Q: The target is a trigger factor C-terminal domain-containing protein from Candidatus Nomurabacteria, possibly a single domain of it.

Target sequence: MSNDIKNLSVDEMVDQFISQLVVEAEMDKDLEEDVLNQLKSDLRERLENRINAVILSQISENKLEEFEKLLNTGDKNTTQAFCSENIPNLNELIASEFLEFRNRYISQLK

Starting nanobody, numbered sequentially: QVQLQESGGGLVQPGGSLRLSCAASGLTSRINSMSWYRQAPGKERELVATTSNIVGSTQYADSVKGRFTISRDNAKNTVSLQMNSLKPEDTAVYYCNLKVFRRSGSEDYWGQGTQVTVSS

Computed backbone of the complex, before any changes:
């Protein structure tokens, strides 16, 4: 039995969510592939913007300088680890953003 | 205040290469996404490539995957787009976009654009 545990990065969670959302909305059946991929890209950008805003709102003021230094390194793994250490409910916050985003998107289709 | 300077556009033969660069100045926060968009005459502006320093995988339009590479220097707030195997359909004005995340919301900044012409 494998003891490997795959941890999904925030980026991987967003990708998985967007893929599931377009299938739930049946856009994968209604759109040509290039149009579908553009839609997924637009949705991804909007969702990523919301998540980045949440992360920024949760980093304490006295940690912002350290956070900005990490961002300057370009090492996303270290940056994401910092966020996990300093935002203890990050996954719950992201899940709430996903649910709200889904509900808003599905509502617009009606 | 925040200003974007694009460079690197021009005229190139099909199959050729260009490297676009965009430098941001006047930026007080480094929490941002940097992207390249393009707009061909009579068409809507479309995303070409994007990358972020927090959340946001590097993404490419399907039409440029494998040919274009976005890269960024976060210390200098500079983003580049290496464009290889250029085709006439890549002809467009290319715009640099910077989205800055602040506690009060996000702000978009756009460059003036740089013309890329791929002549058959």
């Amino acid at each position: 039995m494998s003891n490997d545990i795959k941890n999904l990065s925030v980026d991987e969670m967003v990708d998985q969510f967007i893929s599931q959302l377009v299938v739930e909305a049946e856009m994968d059946k209604d759109l040509e592939e290039d149009v579908l991929n553009q839609l997924k890209s637009d949705l991804r950008e909007r969702l990523e913007n919301r998540i980045n805003a949440v992360i920024l709102s949760q980093i304490s003021e006295n940690k912002l300088e350290e956070f900005e230094k990490l961002l300057n390194t370009g090492d996303k793994n270290t940056t994401q680890a910092f966020c996990s250490e300093n935002i203890p409910n990050l996954n719950e916050l992201i899940a709430s953003e996903f649910l709200e985003f889904r509900n808003r998107y599905i509502s617009q289709l009606k | 205040q925040v200003q974007l300077q694009e460079s690197g556009g021009g005229l190139v033969q099909p199959g050729g290469s260009l490297r676009l660069s965009c430098a941001a100045s006047g930026l007080t926060s480094r929490i941002n996404s940097m992207s390249w968009y393009r707009q061909a005459p009579g068409k809507e502006r479309e995303l070409v490539a994007t990358t972020s320093n927090i959340v946001g995988s590097t993404q490419y339009a399907d039409s440029v995957k494998g040919r274009f590479t976005i890269s960024r220097d976060n210390a200098k707030n500079t983003v580049s787009l290496q464009m290889n195997s250029l085709k006439p359909e890549d002809t467009a004005v290319y715009y640099c976009n910077l989205k800055v995340f602040r506690r009060s919301g996000s702000e978009d900044y756009w460059g003036q654009g740089t013309q890329v012409t791929v002549s058959s």

A: All structures and binding outcomes here are computed, with no affinity measurements behind them.

Q: What does F101Y do in the binder's CDR3?

A: Phe101 rests against Asn49 and Asn52 on a target helix. The mutation is predicted to strengthen binding. Tyr101 keeps both contacts and hydrogen-bonds to both asparagines, so a ring with a hydroxyl probably suits this polar patch. The variant becomes the working design.

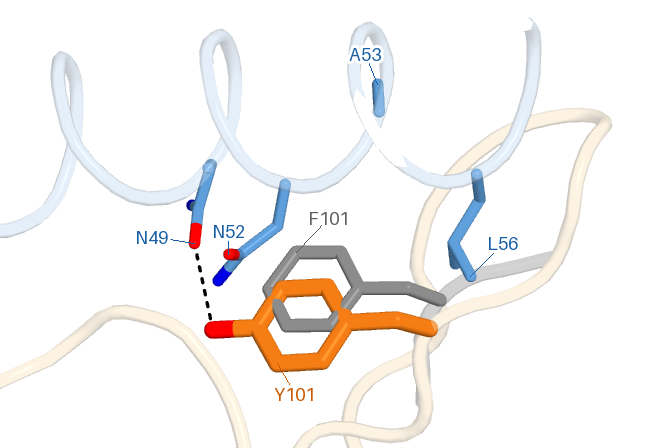
F101Y beside target Asn49, Asn52, Ala53 and Leu56, with the old side chain gray, the new one orange and target residues blue. Dashes in these pictures mark polar contacts in a single prediction; some don't hold up in repeat predictions, and the text doesn't count them.

Q: And I31F, in CDR1?

A: Ile31 touches the target's Glu68 and Leu71. This variant is a poorer predicted binder and is dropped. Phe31 also reaches target Leu56, Leu64 and Phe67, but a salt bridge from binder Lys99 to target Glu45 disappears. The larger ring may gain its contacts by disturbing the fit elsewhere.

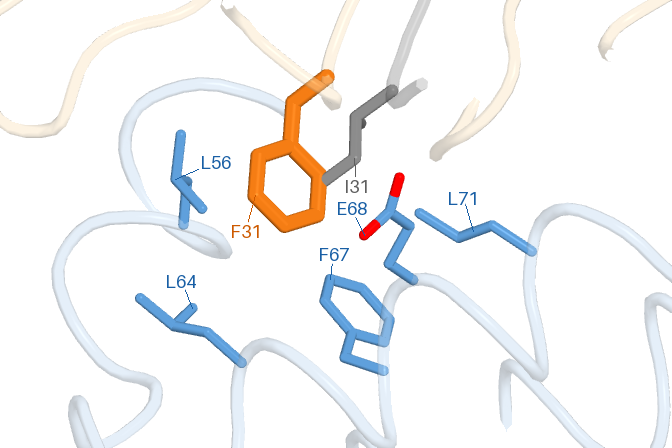
I31F among target Leu56, Leu64, Phe67, Glu68 and Leu71.

Q: What about S29T in CDR1 together with S57P in CDR2?

A: Binder Ser29 only grazes target Glu68, while binder Ser57 lies against target Asp11 and hydrogen-bonds to it through the backbone. The pair is expected to hurt badly, and no reliable bound arrangement emerges. Proline lacks a backbone NH to donate, which could matter beside Asp11, but the two mutations cannot be separated. Neither is kept.

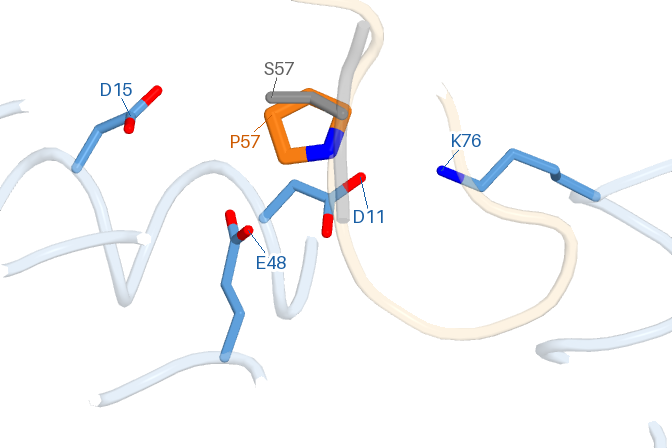
S57P with target Asp11, Asp15, Glu48 and Lys76.

Q: How does S52P fare in CDR2?

A: Binder Ser52 has just a faint contact with target Lys76. The mutation is predicted to weaken binding sharply, leaving the docking uncertain. So small a contact does not explain this, though proline may alter the loop's shape. The working design stays as it is.

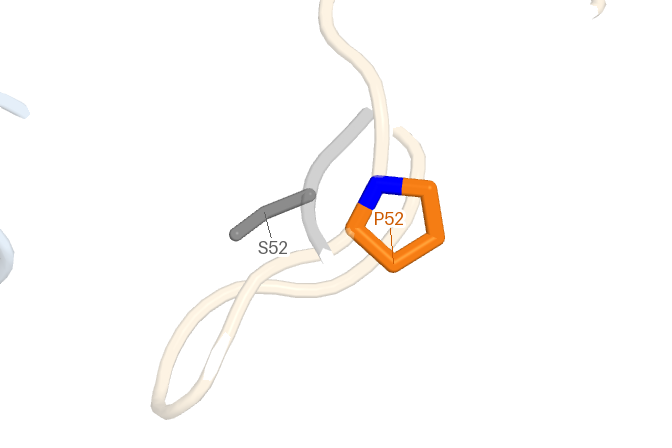
S52P, with no target residue close enough to draw.

Q: Suppose S52P comes with R103L in CDR3?

A: Binder Arg103 contacts target Leu56 and Leu64 and hydrogen-bonds to the backbone of Leu56 and Ile59. Together the mutations are expected to enhance affinity greatly, and both enter the working design.

Pro52 makes no steady target contact. Leu103 settles on the target's Ala53, Val54 and Ser57, with a backbone hydrogen bond to Arg50, while binder Arg30 gains contacts with target Leu64, Glu65 and Glu68. Since S52P alone fares poorly, R103L makes the difference in that background, probably because leucine fits this largely nonpolar stretch of helix. Whether the proline contributes is unknown.

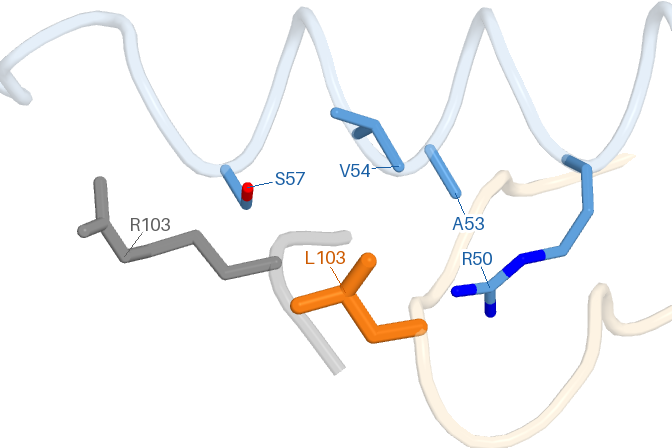
R103L with target Arg50, Ala53, Val54 and Ser57, the old binder laid onto the new pose.

Q: What happens with Y101R?

A: Binder Tyr101 now covers target Asn49, Asn52, Ala53 and Leu56. The arginine variant is a far poorer predicted binder, with no dependable placement on the target. A flexible, charged chain probably cannot replace the flat surface that phenylalanine and tyrosine both offer. Tyr101 stays.

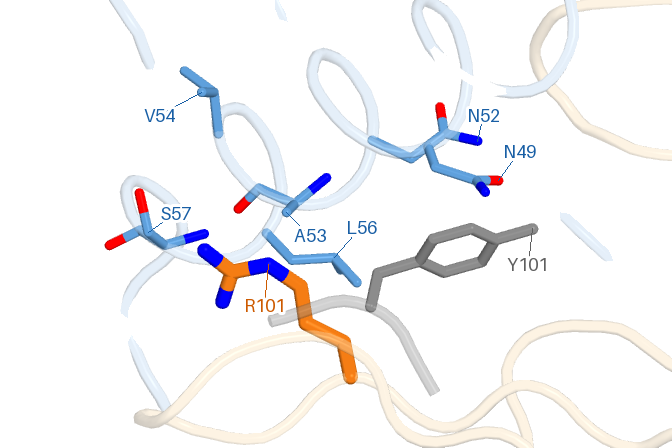
Y101R near target Asn49, Asn52, Ala53 and Leu56, the variant laid onto the earlier design's pose.

Q: And G56L, in CDR2?

A: Binder Gly56 makes backbone hydrogen bonds to target Asp11 and Lys76. Predicted binding is essentially unchanged. Leu56 of the binder leans on target Asp11 and Glu48 instead, and the loop rearranges its backbone bonds, losing those to Lys76. Gains and losses seem to cancel, and the working design keeps glycine.

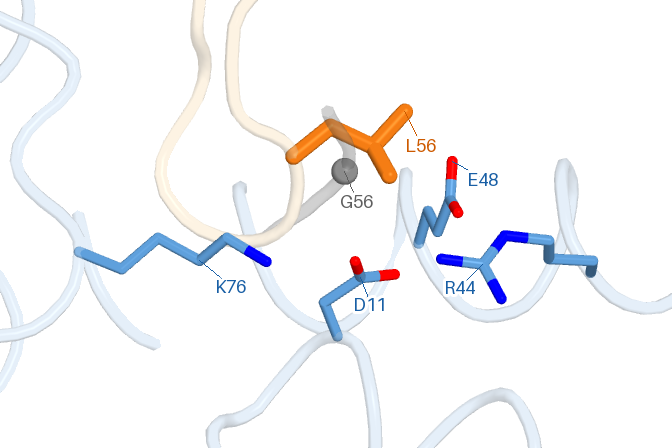
G56L with target Asp11, Arg44, Glu48 and Lys76.

Q: What of R30D in CDR1 with E107D in CDR3?

A: Binder Arg30 lies along target Leu64, Glu65 and Glu68, forming a salt bridge with Glu68. Binder Glu107 has no consistent target contact. The pair is expected to reduce affinity severely and yields no trustworthy complex. An aspartate facing two glutamates would plausibly be repelled, although E107D may share the blame. Both are discarded.

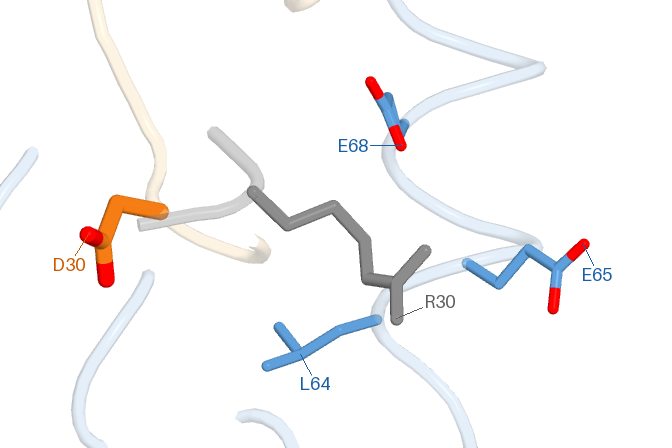
R30D by target Leu64, Glu65 and Glu68, the variant laid onto the earlier design's pose.

Q: What does I54R do in CDR2?

A: Binder Ile54 nestles among target Asn52, Ile55, Leu56, Phe67 and Leu71, its backbone bonded to Lys76. Arginine is predicted to weaken binding greatly, and the binder finds no convincing position. Burying a charge in this mostly hydrophobic pocket is the likely cost, so isoleucine remains.

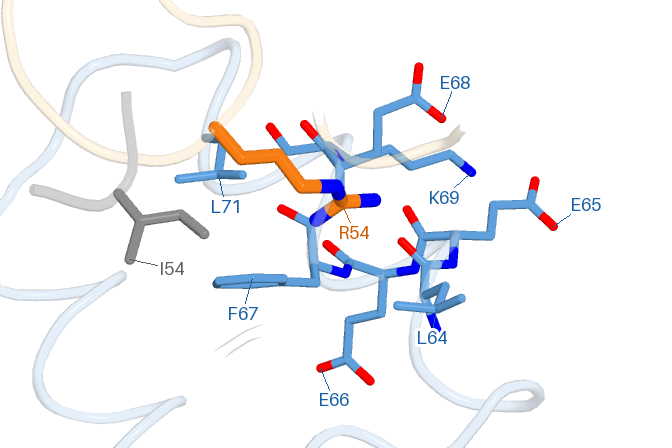
I54R near target Leu64, Phe67, Glu68 and Leu71, the variant laid onto the earlier design's pose.

Q: And L103S?

A: Binder Leu103 sits on target Ala53, Val54 and Ser57, with its backbone bond to Arg50. Serine is expected to hurt a great deal. It merely brushes target Ser57, and binder Tyr101 no longer packs against target Asn49. A small polar side chain probably leaves the patch uncovered, and leucine is retained.

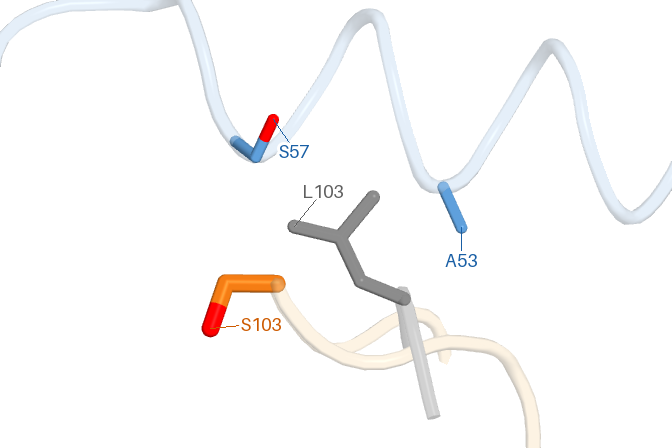
L103S with target Ala53 and Ser57, the old binder laid onto the new pose.

Q: How about I54L along with S106T in CDR3?

A: Binder Ile54 occupies the pocket by target Ile55, Phe67 and Leu71, and binder Ser106 scarcely meets target Asn49. This is a much poorer predicted binder and is set aside. Leu54 keeps target Ile55 and Phe67 but trades Asn52, Leu56 and Leu71 for Thr79 and Gln80. Thr106 has no stable contact, and binder Arg30 loses its packing on the target. The pocket may need isoleucine's particular branching, though this pair cannot establish that.

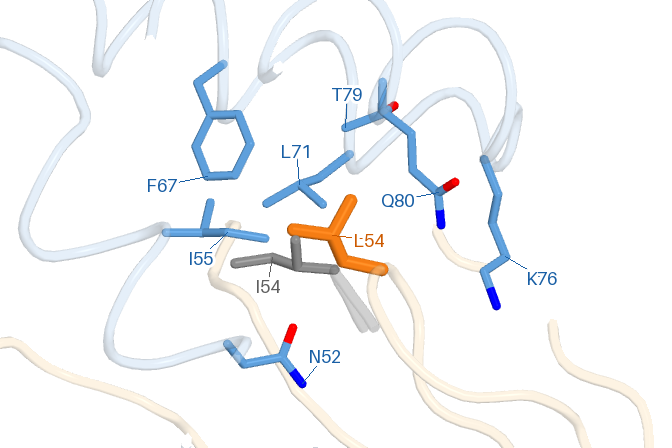
I54L among target Asn52, Ile55, Phe67, Leu71, Thr79 and Gln80.

Q: What about S57G with L103A?

A: Binder Ser57 now only skims target Asp11 and Lys76, whereas Leu103 covers the target's Ala53 and Val54 patch. The combination is expected to reduce affinity. Gly57 stays just as peripheral, while Ala103 touches target Leu56 and Ser57 and loses Ala53, Val54 and the Arg50 bond. Lost bulk at 103 would fit the serine result, but it is not isolated here. Neither mutation is carried forward.

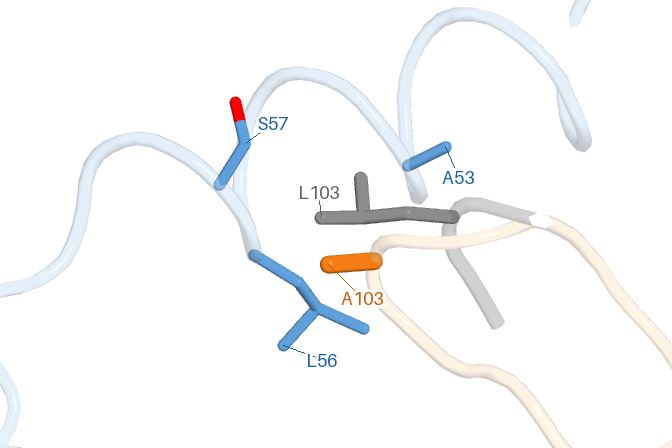
L103A with target Ala53, Leu56 and Ser57, the old binder laid onto the new pose.

Q: And V55L with S57P, both in CDR2?

A: Binder Val55 contacts target Val10, Asp11 and Glu48, with a backbone hydrogen bond to Asn52, and binder Ser57 sits at the edge of the interface. These mutations are predicted to weaken binding drastically, and no credible pose results. Leucine may crowd the site, or proline may distort the loop. Both variants containing S57P fare badly, but neither tests it alone. The working design is unchanged.

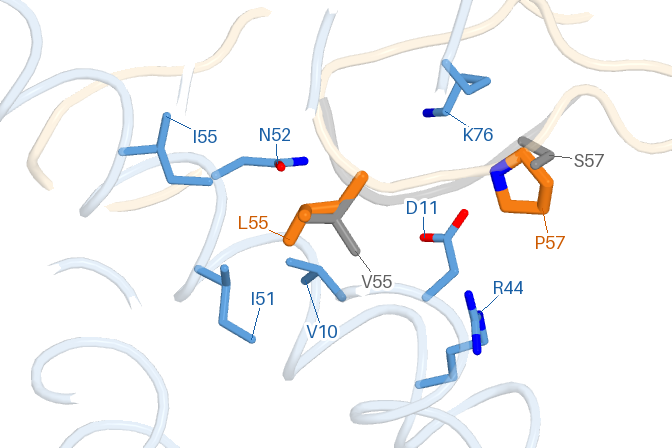
V55L and S57P with target Val10, Asp11, Ile51, Asn52 and Lys76.

Q: What does S106D do?

A: Binder Ser106 is only just in reach of target Asn49. Aspartate is expected to hurt, and it is not adopted. Asp106 both touches and hydrogen-bonds to Asn49, so the contacts do not account for the outcome. Negative charge may be unwelcome near this acidic target.

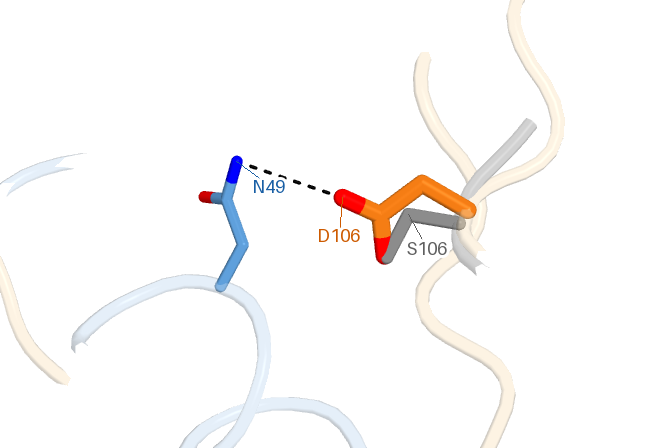
S106D beside target Asn49.

Q: How do Q59Y in CDR2 and R102F in CDR3 fare together?

A: Binder Gln59 has a marginal contact with target Arg44, as does binder Arg102 with target Ala53. The variant is a far poorer predicted binder, without a well-defined docking position. Such slight contacts explain little, and either aromatic ring could be responsible. Both are left out.

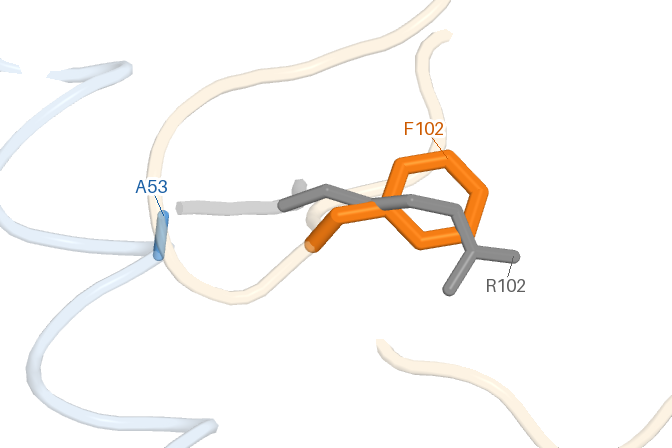
R102F near target Ala53, the variant laid onto the earlier design's pose.

Q: And N53R, in CDR2?

A: Binder Asn53 makes a backbone hydrogen bond to target Lys76. The mutation is expected to enhance affinity and joins the working design. Arg53 hydrogen-bonds to target Asn72 instead, and binder Tyr101 regains its bond to target Asn52, although binder Arg30 and Val55 shed some contacts. Arginine's reach probably helps, and its charge may suit a helix that also carries Glu68.

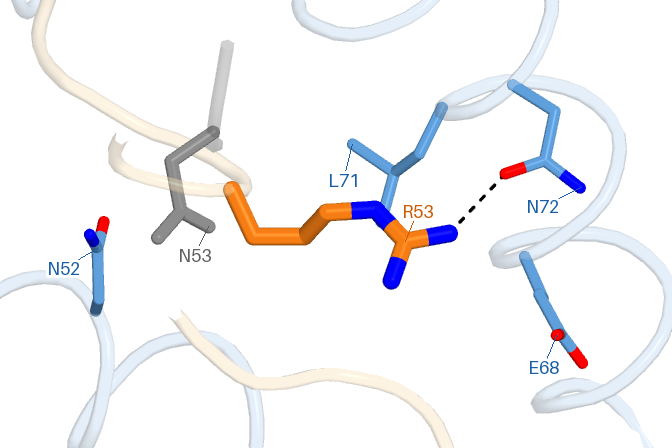
N53R with target Asn52, Glu68, Leu71 and Asn72.

Q: Which design comes out best overall?

A: The one carrying S52P, N53R, F101Y and R103L. It is a far better predicted binder than the starting nanobody, and its interface is modelled with confidence.

Its sequence: QVQLQESGGGLVQPGGSLRLSCAASGLTSRINSMSWYRQAPGKERELVATTPRIVGSTQYADSVKGRFTISRDNAKNTVSLQMNSLKPEDTAVYYCNLKVYRLSGSEDYWGQGTQVTVSS

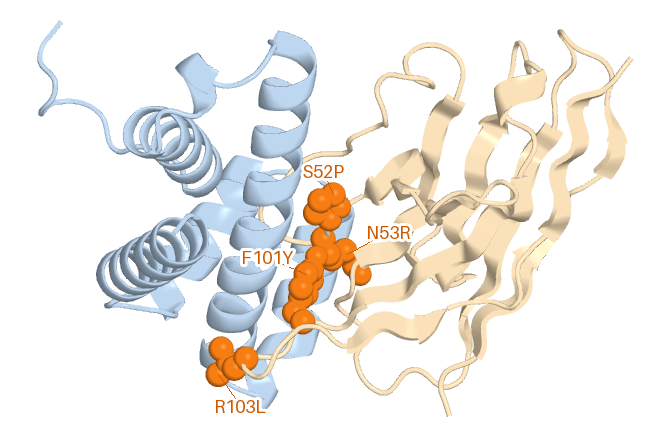
The whole final complex, with the target pale blue, the binder pale orange and side chains that differ from the start shown as orange spheres.

Q: What does this target want from a binder?

A: The predictions favor well-fitted hydrophobic side chains on its helices, with polar contacts around them. In CDR3, that means tyrosine at 101, packing and hydrogen-bonding around target Asn49 and Asn52, and leucine at 103 over target Ala53 and Val54. In CDR2, Ile54 fills the pocket by target Ile55, Phe67 and Leu71, Val55 meets target Val10 and Asp11, and Arg53 reaches target Asn72. In CDR1, Ile31 lies on target Leu56, Phe67 and Leu71, while Arg30 pairs with target Glu68.

The predictions disfavor arginine at binder positions 54 and 101, serine at 103, phenylalanine at 31 and aspartate at 106. Aspartate at 30, leucine at 54, alanine at 103 and proline at 57 are suspect, though seen only in pairs. Proline at 52 is favored only in company with Leu103. Extra contacts alone do not ensure better predicted binding, so each side chain is best judged by how the whole interface responds.